# Editing an antibody Fv against a VapC family toxin

The target is a type II toxin-antitoxin system VapC family toxin from *Synechococcus elongatus*.

Target sequence: MIQLLIDTHILVWYLQADHHLDAKTAELLEDTRYDLNVSIVSIWEMAIKSGLGKLSLTIEFKDLKDLLGRLSIAVLPVEFEDIHEYLNLPFFNDHRDPFDRMLIAQSMRRSLRIVSNDSSFDLYNVDRIWI

Starting Fv, numbered sequentially along each chain: VH: EVQLQQSGAELVKPGASVKLSCKASGYLGLKASYHWVKQRPGRGLEWIGRISTIFGLTKYNLKFKSKATLTVDKPSSTAYMQLSSLTSEDSAVYYCARIEKKNSENYDYWGQGTTLTVSS VL: QAVVTQESALTTSPGETVTLTCRSSTGAIGEGQNVNWVQEKPRHLFTGLIGGTTDRNPGVPARFSGSLIGNKAALTITGAQTEDEAIYFCALETPTSMVFGGGTKLTVL

This is the structural model for those sequences.
Amino acid sequence: MIQLLIDTHILVWYLQADHHLDAKTAELLEDTRYDLNVSIVSIWEMAIKSGLGKLSLTIEFKDLKDLLGRLSIAVLPVEFEDIHEYLNLPFFNDHRDPFDRMLIAQSMRRSLRIVSNDSSFDLYNVDRIWI
Amino acid sequence: EVQLQQSGAELVKPGASVKLSCKASGYLGLKASYHWVKQRPGRGLEWIGRISTIFGLTKYNLKFKSKATLTVDKPSSTAYMQLSSLTSEDSAVYYCARIEKKNSENYDYWGQGTTLTVSS
Amino acid sequence: QAVVTQESALTTSPGETVTLTCRSSTGAIGEGQNVNWVQEKPRHLFTGLIGGTTDRNPGVPARFSGSLIGNKAALTITGAQTEDEAIYFCALETPTSMVFGGGTKLTVL
């Protein structure tokens, strides 16, 4: 089963059926042949942005865990090995976002393909999918 | 337990249209598709098409593309198939199957079937 | 335009292990493809057994398992029971289509 890691923006668009998510990406995310994963750090980023008023979720945050299970989206914990991979990531062009860097580290260590519209991920040895 | 309940048997005249329904109940996975399947004696199972539950994305067997139209009503968890311009060749048992992915598991649930008889 | 092939009939005895196979005309069953297994009993009673090639539906007895063996998908019944006498269909699911095999009539004597 092919394992995909989705970034925070893709997760939010998917949960809210946002029109920024085009039909081909929607087909990818709905395809039952793929296993979808989101990092716990993306959930943390969502909580930070919601608390700052920078993100309006259409669902109650307390219901998110059940919703992710029903959508078959696994939440990946941060493991020590992920942090070790994170420590070894080079810095490119002022790319310093700790959330993005952890997604890259988890993608590399766990051999996940990453679904993201952020082309800055291509600076790293990750397999980025954007259709 | 997920269960699919299909609409009752239909007796219709040639040239008419019919709309068959398939209602899902239980603790549903939200990442799913409804598939429609035709069964006639001696002909095996023929896949008609599918429709996804989140965005309503459809794929059709080309053989049925001008015959069948698939829709879903997300709030009621009900899938529909409309068959148009009916002929005797459309007389069959029609099944809906819900293929869903929940907690990384793929499940394949089937309805009880709807018998369609097209008779003059 | 895949053609999906199954054994037309198999016979087994209660307690025996039997394996039904499912082959695609386009070659080995691989990534991007799933095989679903469904049981048909008399009066058109269809019960989904296996989804996603290997995932047993809730409530399906543990004696049923799905796997890949070489180029084929397989349904294995470990310790067949008389109630397992049925027709078994495999369905090859791709991104754009689903193709059913002709079904295997399993007899348990």

Every structure and outcome here comes from comparing computed models, not from measurement.

## Heavy-chain K101P

Under K101P, predicted affinity for the target goes down. In the starting design, our first template, heavy-chain Lys101 forms a salt bridge with target Asp35 and hydrogen-bonds to the target backbone at Thr32 and Tyr34. Proline gains a backbone bond to target Ser72 but has no charged tip to keep lysine's bonds, which probably explains the loss.

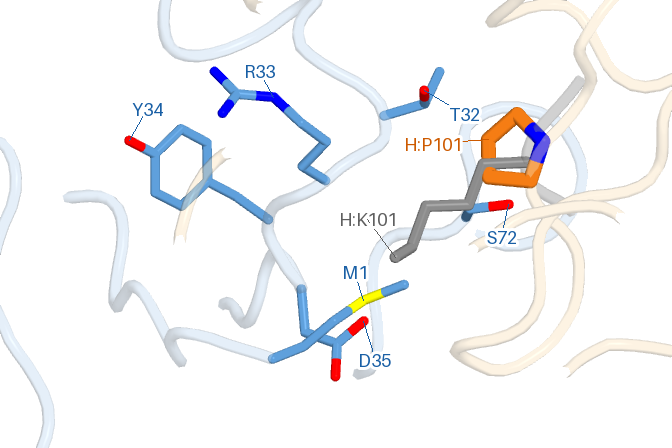
Heavy-chain K101P, with the old side chain gray, the new one orange, and target residues including Thr32, Tyr34 and Asp35 blue. In every panel, a dashed line is a polar contact in that particular model; only those that persist from model to model count as bonds in the text.

## Heavy-chain G29D, K31N and S104E

This mutant's predicted engagement with the target fades sharply. In the template, heavy-chain Lys31 bonds to the target backbone at Leu29 and Asp31, and heavy-chain Ser104 to target Ser72. The mutant cannot be placed reliably, so its contacts are unknown. Adding acids and removing a lysine plausibly suits the target's Glu30, Asp31 and Asp35 poorly.

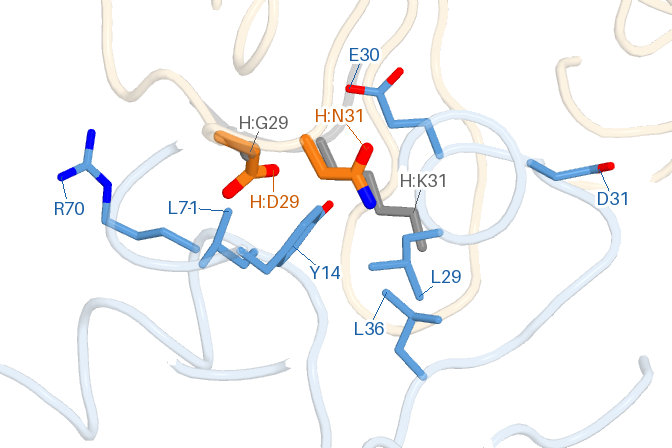
Heavy-chain K31N and G29D with target Leu29, Glu30, Asp31 and Arg70.

## Heavy-chain K31R

K31R against the template: stronger predicted binding. Arginine keeps the hydrogen bonds to the target backbone at Leu29 and Asp31, reaches that of Tyr34 too, and rests against target Leu36. Heavy-chain Asn106 also gains a bond to target Thr32. The broad guanidinium group seems better able than lysine's amine to span these carbonyls. This mutant becomes the template.

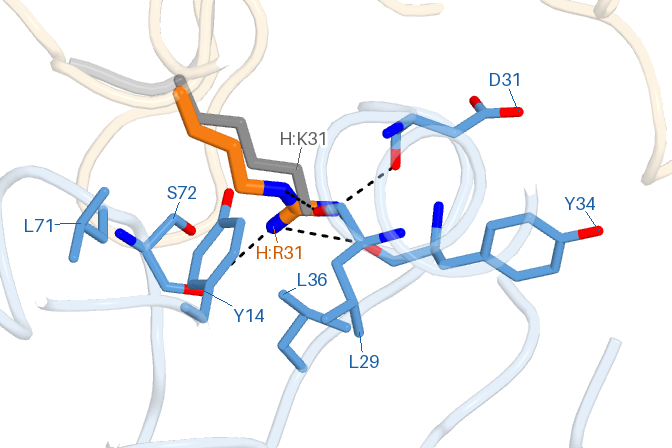
Heavy-chain K31R with target Leu29, Asp31, Tyr34 and Leu36.

## Heavy-chain F55W, L57K and N103D

Under these edits, modelled affinity goes down. Heavy-chain Trp55 touches the same residues as phenylalanine, so the larger ring finds no new partner. Heavy-chain Lys57 trades leucine's packing against target Ala26 and Glu27 for Ala23, while position 103 stays peripheral. The lost packing may matter, but no edit is isolated.

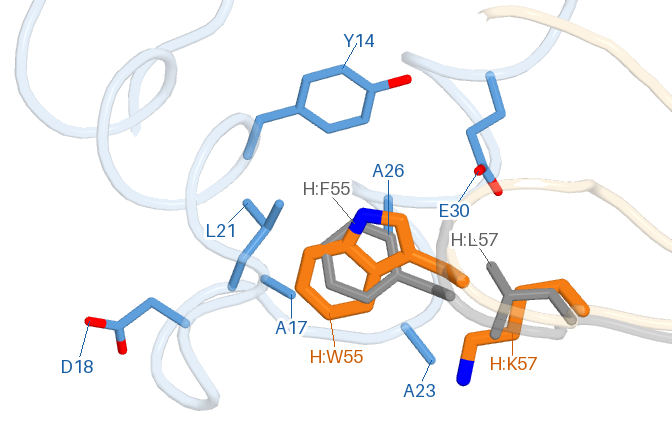
Heavy-chain F55W and L57K with target Tyr14, Ala23, Ala26 and Glu30.

## Heavy-chain L57E, K101E, K102T and S104W

Engagement is expected to fade greatly in this mutant, and no dependable bound arrangement emerges. In the template, heavy-chain Leu57 lies against target Glu27, and heavy-chain Lys101 pairs with target Asp35. Glutamates at both positions would face acids, making repulsion a reasonable guess.

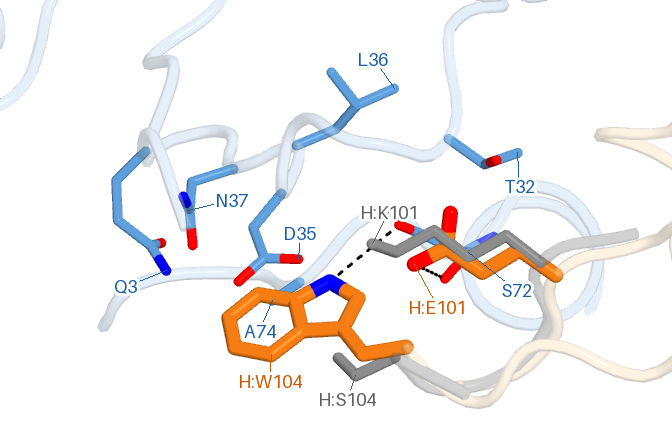
Heavy-chain K101E and S104W with target Thr32, Asp35 and Ser72.

## Heavy-chain R31S, I54V and L57F

Compared with the template, predicted binding is weaker. Heavy-chain Ser31 loses arginine's bonds to the target backbone and touches only target Leu71. Heavy-chain Val54 stays against target Tyr14, and heavy-chain Phe57 extends its packing to target Ala23 and Glu30. That extra coverage apparently cannot replace the arginine network.

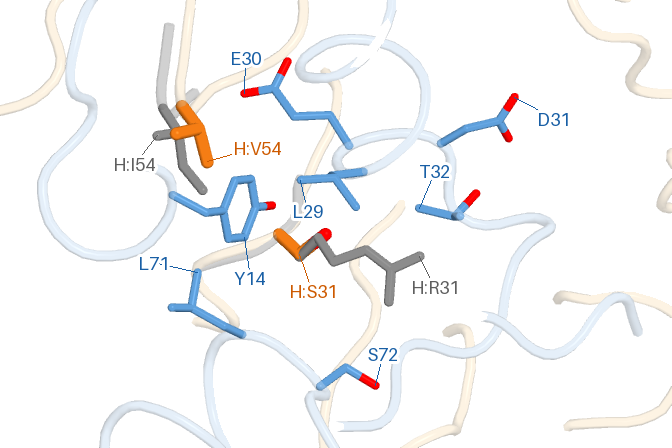
Heavy-chain R31S and I54V with target Tyr14, Leu29, Asp31 and Leu71.

## Heavy-chain L30G and N106Y, light-chain E31T

Under this combination, computed affinity falls steeply. Heavy-chain Gly30 keeps the backbone bond to target Arg70, but leucine's packing against target Arg70 and Leu71 vanishes. Heavy-chain Tyr106 loses the bond to target Thr32, and light-chain Thr31 gives up a faint touch on target Ile2. The heavy-chain losses are the likelier causes, though their shares are unknown.

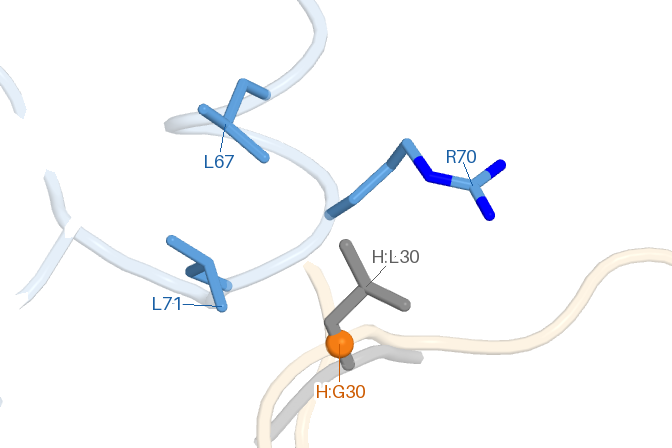
Heavy-chain L30G with target Leu67, Arg70 and Leu71.

## Heavy-chain K101V, K102Q and N103L, light-chain P95Y

This mutant's modelled engagement fades. Heavy-chain Val101 cannot form the salt bridge to target Asp35, and heavy-chain Tyr27 loses its bond to target Asp66. Light-chain Tyr95 leaves target Arg33 to bond with Glu27, and heavy-chain Leu103 adds a backbone bond to target Ser72. As with K101P, new contacts seem not to repay the loss of lysine.

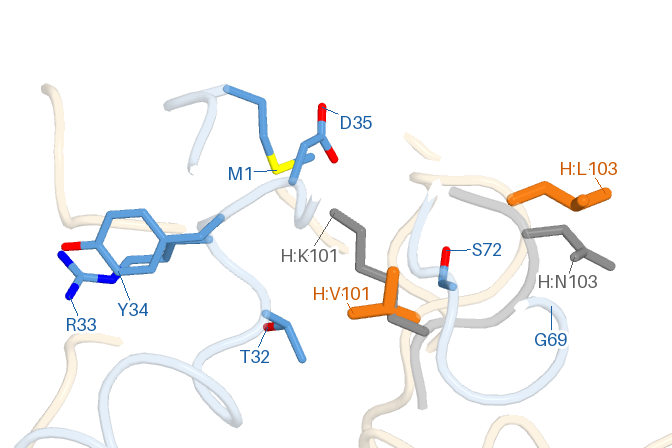
Heavy-chain K101V and N103L with target Thr32, Asp35 and Ser72.

## Heavy-chain L28P, I54Y and N103G

Set against the template, this mutant is predicted to bind more strongly. Heavy-chain Tyr54 keeps isoleucine's contact with target Tyr14, adds Leu71, and hydrogen-bonds to the target backbone at Leu15. Heavy-chain Gly103 takes over from Ser104 in bonding to target Ser72, while heavy-chain Tyr27 and Pro28 loosen around target Arg70. A ring that both packs and donates a hydrogen bond may drive the gain, but it is not tested alone. All three edits enter the template.

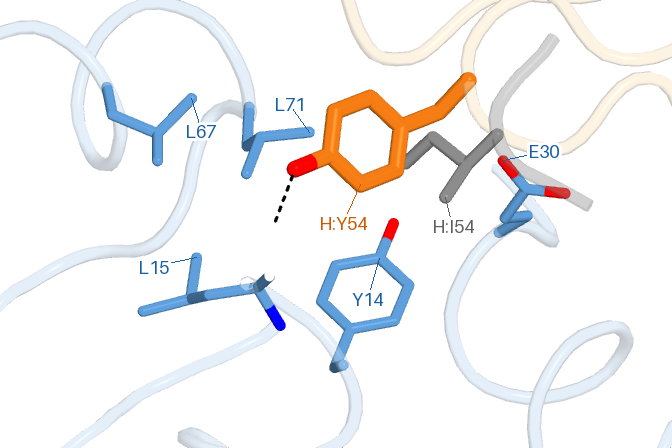
Heavy-chain I54Y with target Tyr14, Leu15 and Leu71.

## Heavy-chain T53L and S104R, light-chain G32D

Under these edits, predicted affinity goes up. Where serine only grazes the target, heavy-chain Arg104 forms a salt bridge with target Asp35 and a hydrogen bond to Asn37. Heavy-chain Leu53 makes no lasting contact, and light-chain Asp32 keeps glycine's backbone bond to target Arg33. Arginine's reach and charge offer the likeliest explanation, though an unproven one. All three edits carry forward.

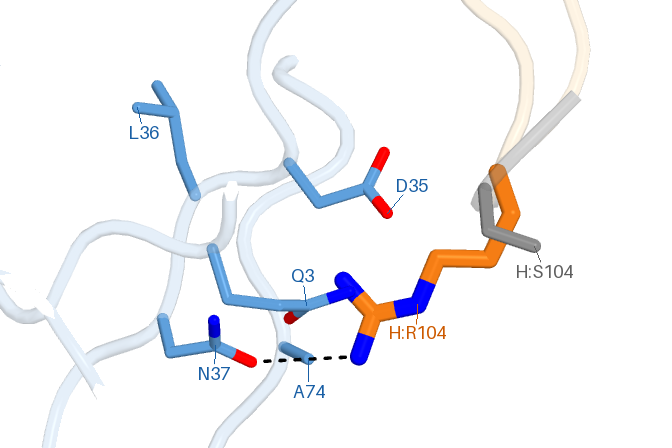
Heavy-chain S104R with target Gln3, Asp35 and Asn37.

## Heavy-chain G29L, I99L and E105Q

This mutant's engagement is expected to remain about steady. Heavy-chain Leu29 settles against target Arg70, which glycine only brushes, while the other edited residues have no stable target contact. Target Thr32 loses a bond from heavy-chain Asn106 and gains one from light-chain Asn34. These changes may cancel or simply matter little, and the template stays as it is.

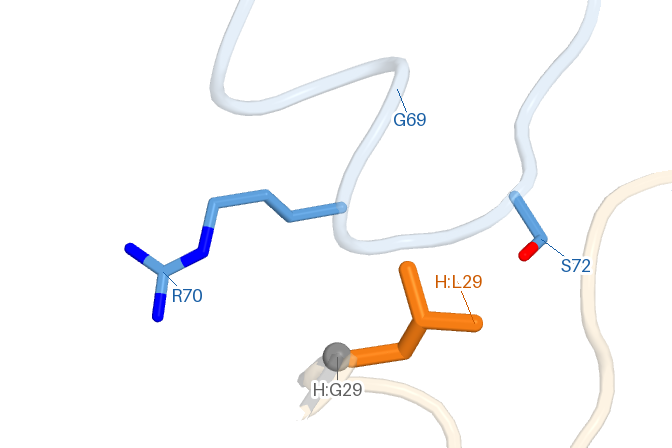
Heavy-chain G29L with target Gly69, Arg70 and Ser72.

## Heavy-chain L30I

L30I against the template: weaker predicted binding. Isoleucine keeps leucine's backbone bond to target Arg70 and its packing against Arg70 and Leu71, so the contacts do not explain the result. Branching closer to the backbone might fit this loop less comfortably.

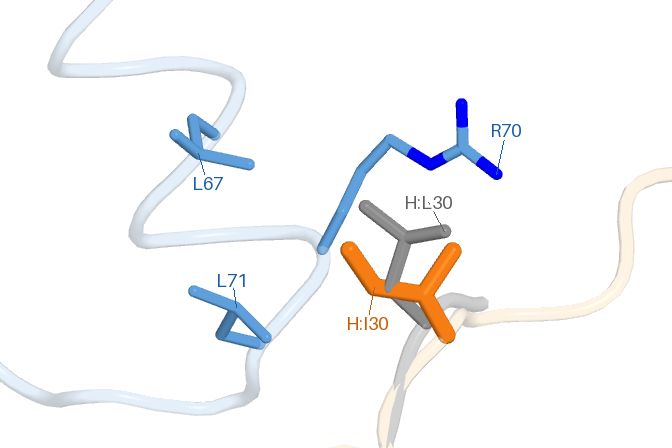
Heavy-chain L30I with target Leu67, Arg70 and Leu71.

## Heavy-chain K101N, G103T and N106S

Under these edits, computed affinity drops. Heavy-chain Asn101 still bonds to the target backbone but loses the salt bridge to target Asp35. Heavy-chain Thr103 and Ser106 give up bonds to target Ser72 and Thr32, respectively. This again fits a need for positive charge at position 101, although the other losses could contribute.

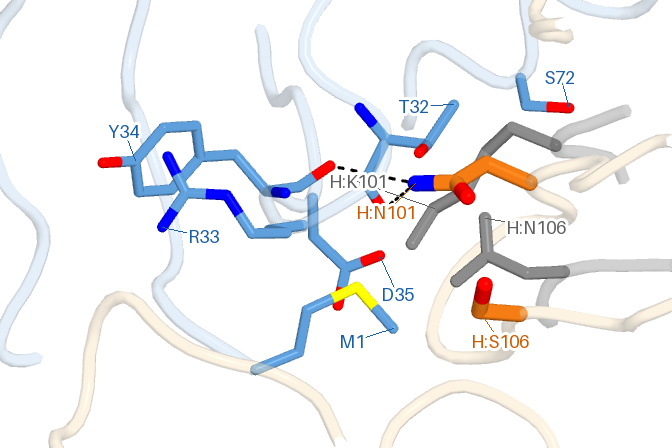
Heavy-chain K101N and N106S with target Thr32, Tyr34 and Asp35.

## Heavy-chain G29I, F55E and K102P

Predicted engagement fades for this mutant. Heavy-chain Glu55 keeps contact with target Tyr14 and Glu30 but abandons Ala17, Leu21 and Ala26, which phenylalanine covers. Heavy-chain positions 29 and 102 remain marginal. Uncovering a nonpolar patch while placing an acid beside target Glu30 is the probable cost.

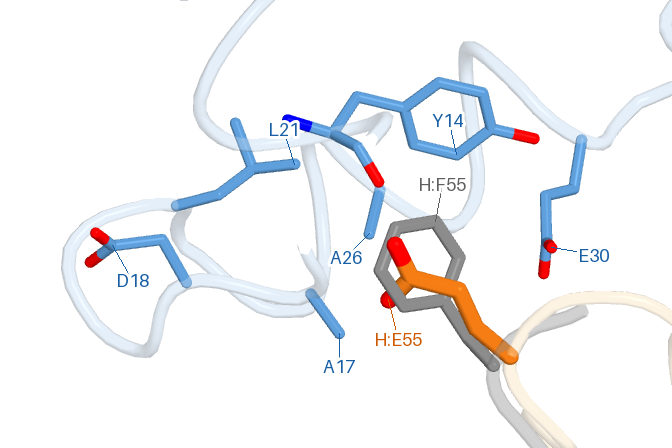
Heavy-chain F55E with target Tyr14, Ala17, Leu21, Ala26 and Glu30.

## Heavy-chain G29L, A32L and Y107H, light-chain N34L

Relative to the template, modelled binding is stronger. Heavy-chain Leu29 now leans on target Arg70, as do heavy-chain Tyr27 and Pro28, and heavy-chain Arg31 adds a backbone bond to it. Heavy-chain Leu32 and His107 make no persistent target contact, and light-chain Leu34 keeps asparagine's contact with target Arg33. Because the earlier mutant with G29L shows no gain, its companions here may help seat the loop. All four edits are kept.

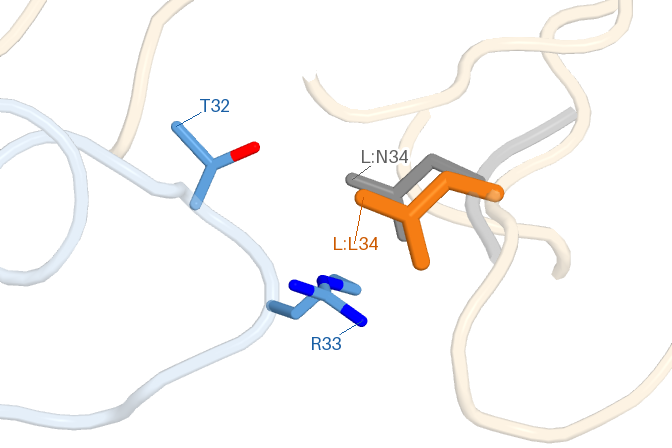
Light-chain N34L with target Thr32 and Arg33.

## The resulting design

This last mutant is the best overall, with far stronger predicted binding than the start. It carries heavy-chain L28P, G29L, K31R, A32L, T53L, I54Y, N103G, S104R and Y107H, plus light-chain G32D and N34L.

Final Fv: VH: EVQLQQSGAELVKPGASVKLSCKASGYPLLRLSYHWVKQRPGRGLEWIGRISLYFGLTKYNLKFKSKATLTVDKPSSTAYMQLSSLTSEDSAVYYCARIEKKGRENHDYWGQGTTLTVSS VL: QAVVTQESALTTSPGETVTLTCRSSTGAIGEDQLVNWVQEKPRHLFTGLIGGTTDRNPGVPARFSGSLIGNKAALTITGAQTEDEAIYFCALETPTSMVFGGGTKLTVL

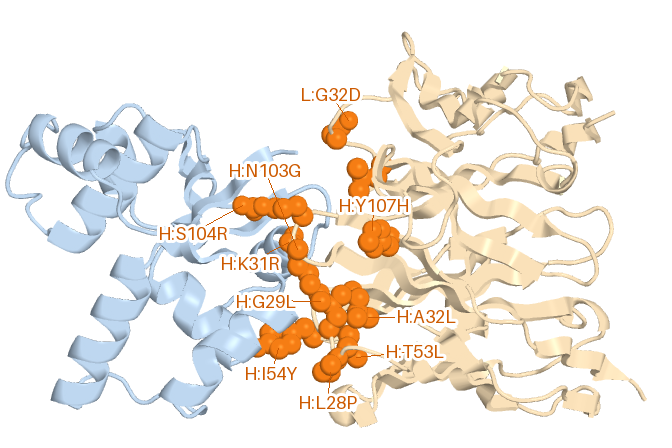
The final complex, with the target pale blue, the binder pale orange and side chains that differ from the start as orange spheres.

## What this target wants from a binder

The predictions most clearly favor three heavy-chain residues, each tested by a single edit. Leu30 supplies nonpolar packing against target Arg70 and Leu71, where even isoleucine does less well. Arg31 donates hydrogen bonds to the target backbone at Leu29, Asp31 and Tyr34. Lys101 brings a long, positive side chain to target Asp35.

With less certainty, since the edits come in groups, they favor aromatic heavy-chain Tyr54 and Phe55 over the patch around target Tyr14, and heavy-chain Leu57 against target Ala26 and Glu27. They also lean toward heavy-chain Gly103 beside target Ser72, heavy-chain Arg104 near target Asp35 and Asn37, and heavy-chain Asn106 at target Thr32.

The predictions disfavor acids facing target Glu27, Glu30 or Asp35, short side chains at heavy-chain positions 30 and 31, and loss of the charge at heavy-chain position 101, even when new contacts appear elsewhere.